Designing a helical minibinder against a bacterial nucleotidyl transferase domain

This site posed a problem of mixed chemistry: a binder had to cover exposed hydrophobic side chains while accommodating the charged groups beside them, including a cluster of aspartates. The target was a bacterial polymerase nucleotidyl transferase domain-containing protein, and the binder had 68 residues. All structures and outcomes here were computed, and none was measured.

Target sequence: MRLEDVRRILAENKAELKAQGVKSLAVFGSVARGDSGPGSDVDLIGEFERPFGLFRFVEVKQYLGRILGCPVDLVTEDSLHPALRDTILSEAVRAASGLAFPHRRYPGGN

Starting binder: SEILEKAIRALAYQLSQIDDLEEFERRFVRGVRLLRAMGASREEIERFEDLAFYVYHDLLRRRRLRKQ

In the starting model, the binder's second and third helices lay against the target's L54, F55, F57 and V58, with binder F28, V29, V32 and Y56 supplying much of the packing. Binder E25, R33, E49, R64 and K67 made polar contacts around them. Each step applied one or more swaps to the current lead, initially this design, and was compared with it.

Step 1. R61N left predicted binding about the same. Neither arginine nor asparagine held a steady target contact from this spot on the binder's third helix, so the swap had little to disturb directly. Binder E49 stopped packing against target L54, at no apparent cost. The swap was not kept.

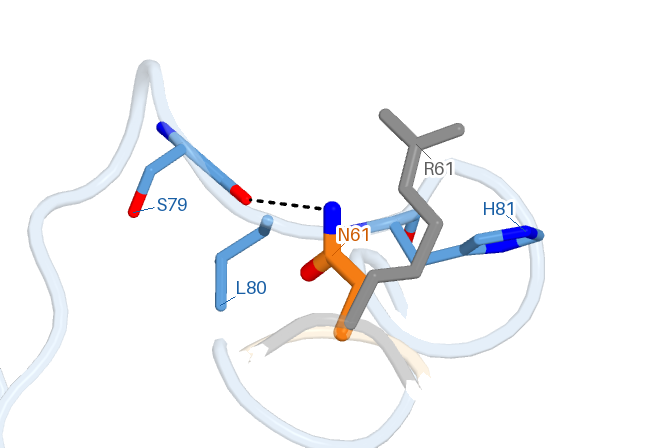
R61N near target S79, L80 and H81, with the old side chain gray, the new one orange and target residues blue. Dashes in these pictures mark polar contacts in a single prediction; only those that persist from model to model count as bonds in the text.

Step 2. E49K was predicted to weaken binding greatly. On the binder's third helix, E49 had rested against target G53 and L54 and hydrogen-bonded to the backbone of L54 and F55. Backbone NH groups at the start of a helix suit a carboxylate, and lysine cannot accept their hydrogen bonds. That mismatch may explain why the variant could not be placed reliably.

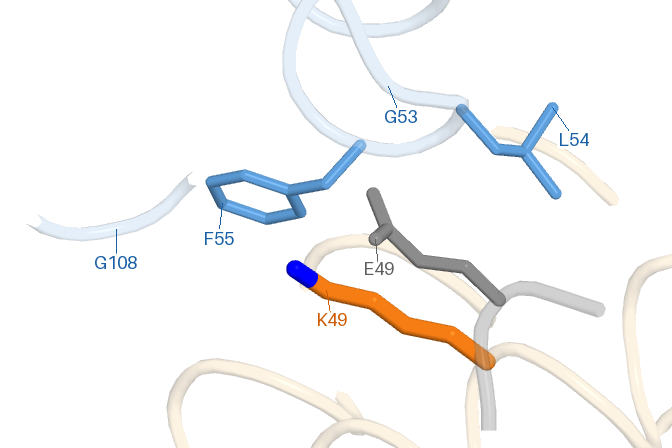
E49K beside target G53, L54 and F55.

Step 3. E25R gave a far poorer predicted binder. From the second helix, binder E25 had packed against target V58 and K61 and formed a salt bridge with that lysine. Arginine presumably turned the attraction into repulsion, although the model was too uncertain to show new contacts.

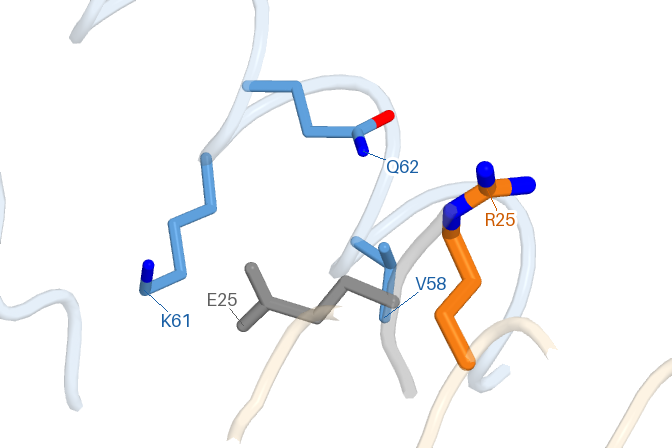
E25R with target V58, K61 and Q62.

Step 4. With R33Y, predicted binding hardly changed. This second-helix position exchanged a salt bridge to target E59 for packing against target F55, while binder Y56 lost touch with target V58. Either the gains and losses balanced or the bridge had contributed little. The current lead kept its arginine.

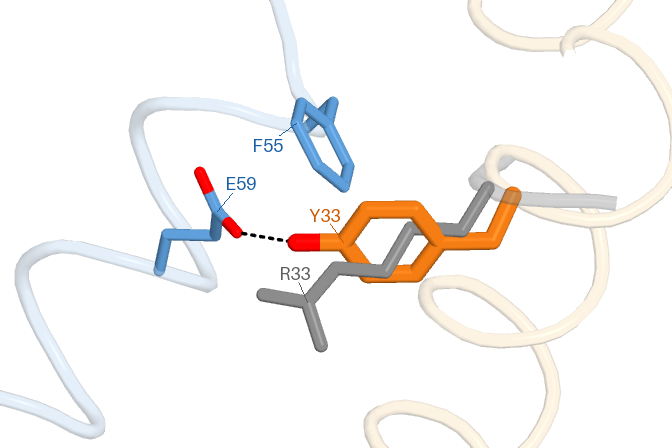
R33Y with target F55 and E59.

Step 5. V32E was expected to hurt. Like the valine, the glutamate packed against target F55 from the second helix, but a carboxylate is probably a poor neighbour for that nonpolar ring. Binder R36 lost its packing on F55, and binder E49 its packing on target G53 and L54. A new salt bridge from binder R63 to target D73 did not compensate.

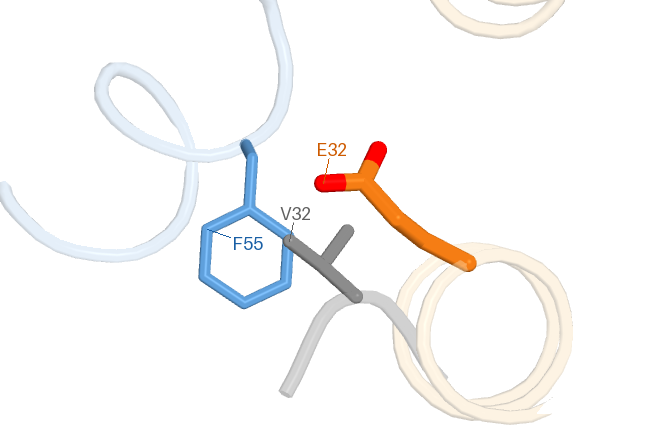
V32E next to target F55.

Step 6. L21Y was predicted to weaken binding sharply, and no dependable arrangement of the complex emerged. Binder L21, in the second helix, had only grazed target K61, so its contacts did not explain the loss. The larger ring may have crowded the interface edge or disturbed the binder's own packing.

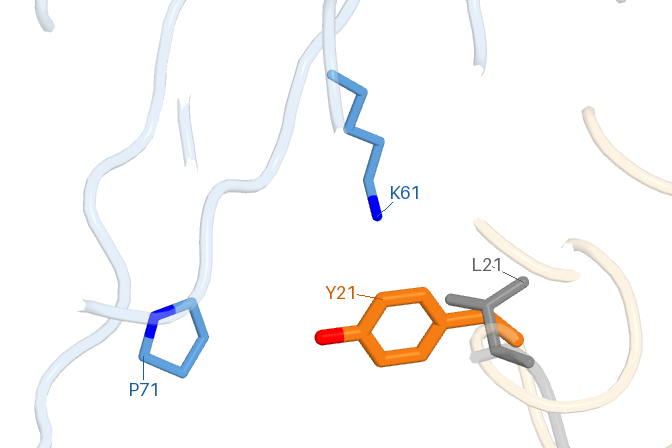
L21Y near target K61 and P71.

Step 7. E25L+V32L was a much poorer predicted binder. One leucine removed the charge that had paired with target K61, and the other added bulk where valine had met target F55. With both second-helix positions changed and the binder's placement uncertain, the blame could not be divided.

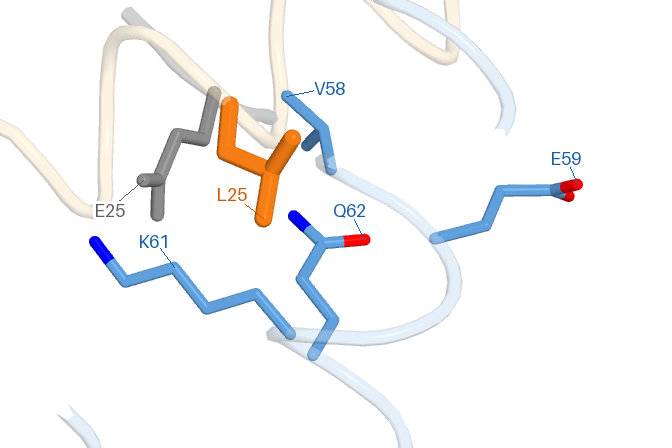
E25L with target V58, E59, K61 and Q62, the variant overlaid on the earlier design's pose.

Step 8. E25A+F28M was expected to hurt badly. Alanine could not form the salt bridge to target K61, and flexible methionine replaced a binder ring that had touched target L54, F55 and V58 together. Either change might account for the failure to find a trustworthy binding geometry.

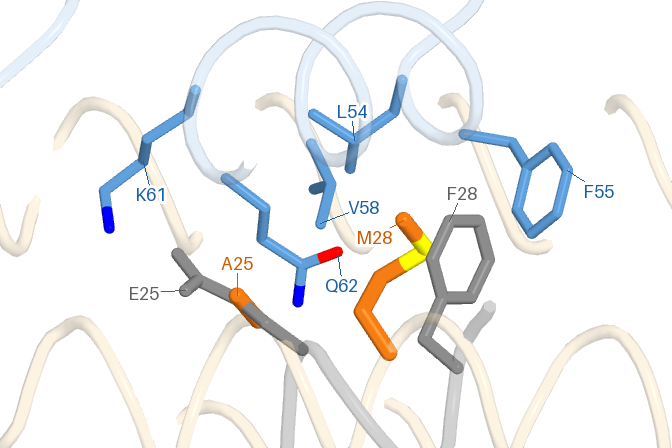
E25A+F28M with target L54, F55, V58, K61 and Q62.

Step 9. F28R produced a large drop in predicted binding. Binder F28 had sat in the middle of the hydrophobic patch formed by target L54, F55 and V58. No reliable contacts could be assigned to the arginine, but burying a charge among those nonpolar side chains would probably be costly.

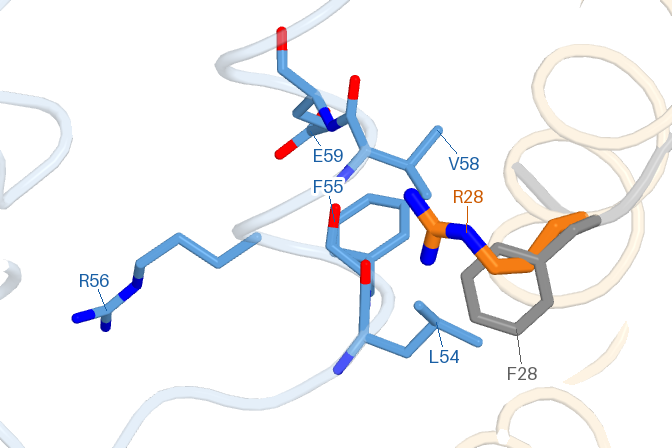
F28R with target L54, F55 and V58, the variant overlaid on the earlier design's pose.

Step 10. R26Y+E49H was predicted to weaken binding severely and left the binder's position unresolved. Binder R26, on the second helix, had merely brushed target Q62, whereas E49 had bonded to the backbone of target L54 and F55. Losing the carboxylate was the likelier cause, though neither swap was tested alone.

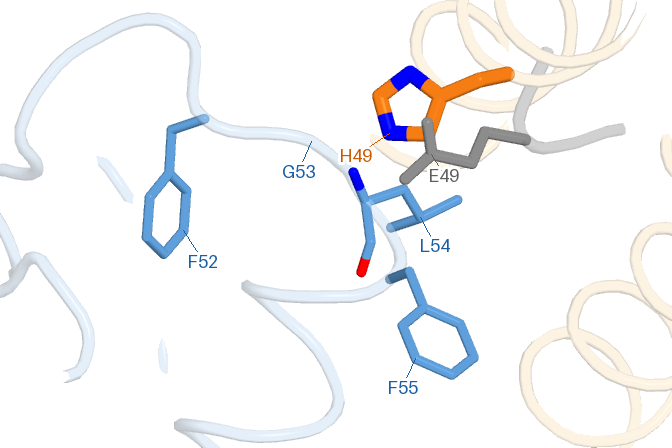
E49H with target F52, G53, L54 and F55.

Step 11. E49R+R64A made a far poorer predicted binder, with no convincing fit to the target. Arginine put a hydrogen-bond donor where the backbone of target L54 and F55 had met an acceptor. Further along the third helix, alanine gave up binder R64's salt bridge to target D73 and its hydrogen bond to the target L74 backbone. Their separate costs remained unknown.

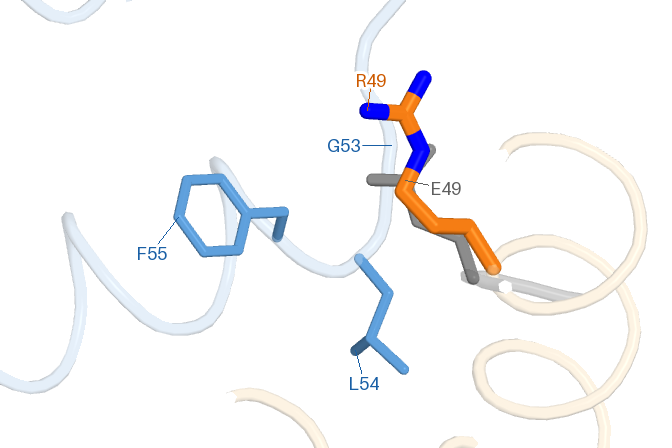
E49R beside target G53, L54 and F55.

Step 12. E49K+K67V was expected to hurt greatly, and the modelled complex was unreliable. Near the end of the third helix, binder K67 had formed salt bridges with target D41, D43 and D73, which valine cannot do. Because E49K alone had already caused a large loss, this pair revealed little about K67.

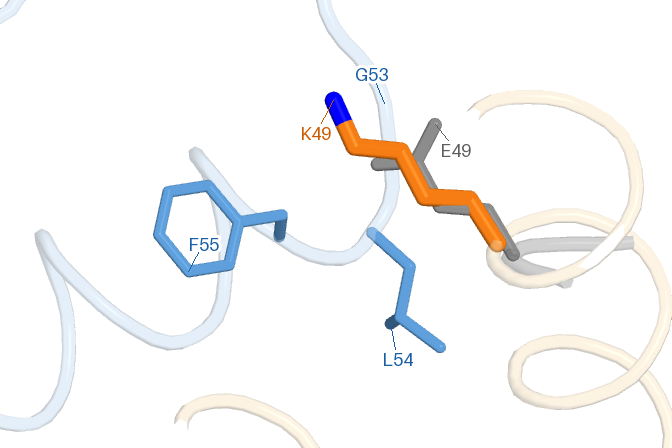
E49K with target G53, L54 and F55, the variant overlaid on the earlier design's pose.

Step 13. R36K+E49Q was a poorer predicted binder. Lysine kept the charge of binder R36, which had leaned on target F55 from the second helix. Glutamine kept the shape of binder E49, but a neutral amide generally accepts backbone hydrogen bonds less strongly than a carboxylate. That might explain the decline, although the swaps came together and the placement was doubtful.

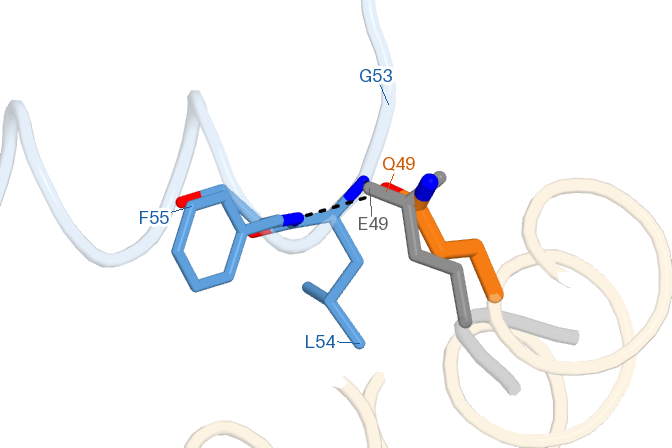
E49Q beside target G53, L54 and F55.

Step 14. D58E was predicted to strengthen binding. Neither acid made a steady target contact from this third-helix position, so the contacts offered no explanation. Glutamate favors helices more than aspartate does and may have steadied the binder. The variant became the current lead, carrying D58E forward.

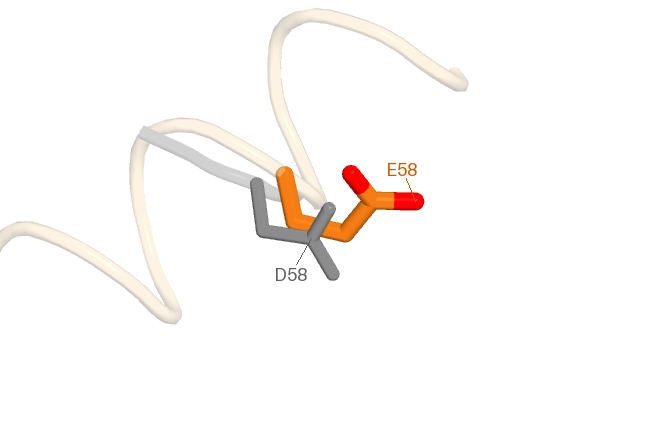
D58E, with no target residue close enough to be drawn.

Step 15. E25M was expected to hurt considerably. Methionine packed against target L54 and V58 but lost glutamate's salt bridge to target K61, and the binder shifted. Binder F53 gained contacts with target G53 and F57, and binder H57 with target S79. Meanwhile binder F28 and V29 left target V58, and binder R33 lost its bridge to target E59. Together with the earlier swaps here, this suggested that the acid helped position the helix.

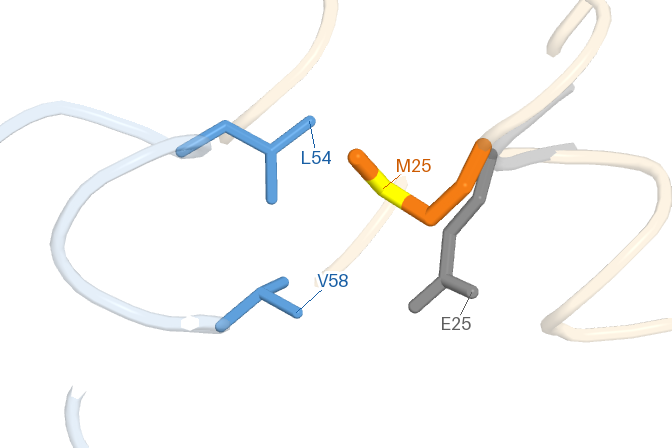
E25M with target L54 and V58, the old binder overlaid on the new pose.

Step 16. L60M was predicted to weaken binding. Binder L60, on the third helix, had made no steady target contact, and methionine only skimmed target K61, D73, L74 and V75. Binder R64 lost its salt bridge to D73, so the longer side chain may have disturbed a neighbour without packing well itself.

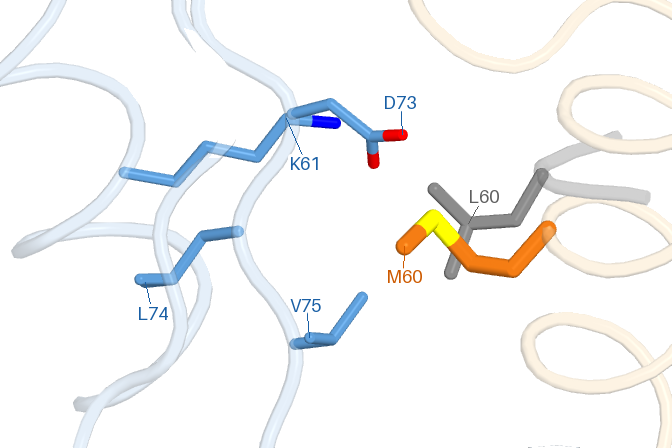
L60M with target K61, D73, L74 and V75.

Step 17. R63K+R64L was a far better predicted binder. Binder R63 had lacked a steady contact, but K63 packed against target D73 and took over the salt bridge from R64. L64 gave up the hydrogen bond to the target L74 backbone and lightly touched target F28, V75 and L84. Binder L60 now packed on target V75, and binder R61 and L65 on target H81, although binder V29 left target V58 and binder K67 stopped packing on target D41. Moving the charge over by one residue may have let the third helix settle against a more hydrophobic surface. Neither swap could be credited alone, and both joined D58E in the current lead.

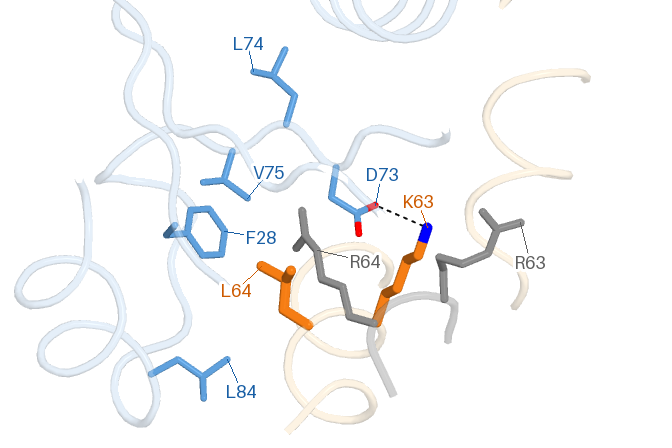
R63K+R64L with target F28, D73, L74, V75 and L84.

Step 18. L65P was predicted to weaken binding greatly. Binder L65 had packed against target H81 and L84, whereas proline made no steady contact. Binder L60 also lost target V75, R61 lost target H81, and K67 lost its bridge to target D41. Proline lacks the backbone NH needed within a helix, so it probably distorted the end of the third helix. The swap was dropped.

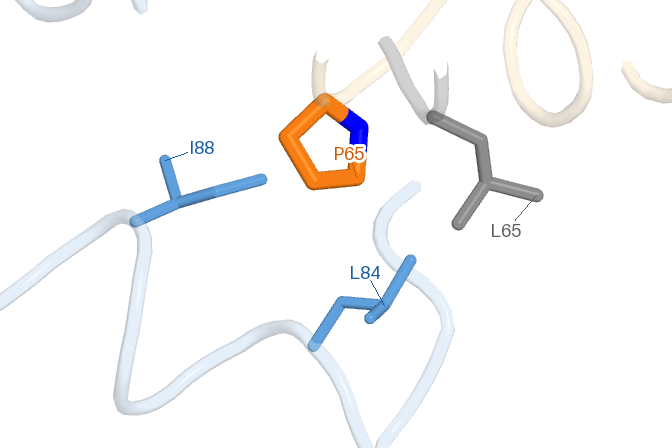
L65P with target L84 and I88, the old binder overlaid on the new pose.

Step 19. E49I gave a much poorer predicted binder. Isoleucine made only glancing contact with target L54 and F55, and its side chain could not hydrogen-bond to their backbone. Binder L65 also came away from target H81. Despite the hydrophobic surroundings, this position appeared to need the carboxylate.

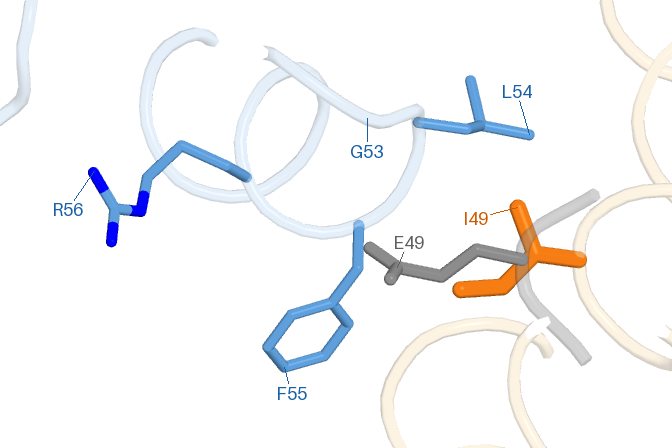
E49I with target G53, L54, F55 and R56.

The best design overall was the one from step 17, carrying D58E+R63K+R64L. It was a far better predicted binder than the start, and its interface was modelled with confidence.

Final binder: SEILEKAIRALAYQLSQIDDLEEFERRFVRGVRLLRAMGASREEIERFEDLAFYVYHELLRRKLLRKQ

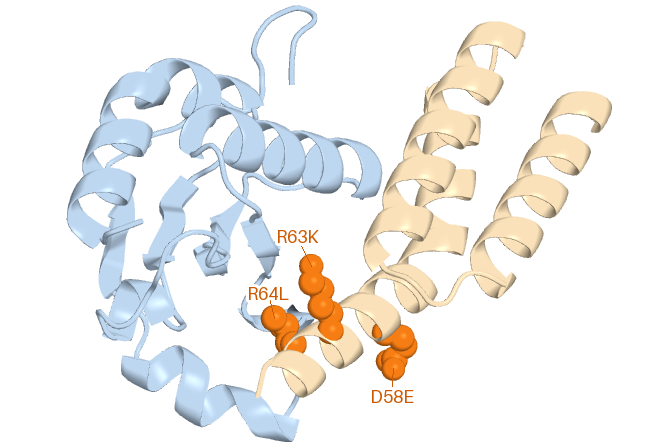
The final complex, with the target pale blue, the binder pale orange and side chains that differ from the start as orange spheres.

For this target, the predictions favored a hydrophobic centre flanked by two glutamates. Binder F28, V29, V32 and Y56 covered the patch of target L54, F55, F57 and V58, and introducing charge at binder 28 or 32 was expected to hurt. Binder E25 paired with target K61, and binder E49 accepted hydrogen bonds from the backbone of target L54 and F55. Every variant that replaced either glutamate was a poorer predicted binder, whether the substitute was basic, neutral or hydrophobic.

Along the third helix, the predictions favored glutamate at 58 and the combination of K63, facing target D73, with leucine at 64. They also favored leucine over methionine at 60, against target V75, and over proline at 65, against target H81 and L84. Binder K67 met the target's aspartate cluster, though its contribution was never isolated. The changes to avoid, on this computed evidence, were removing the acid at 25 or 49, charging the hydrophobic centre, placing tyrosine at 21 and interrupting the third helix with proline.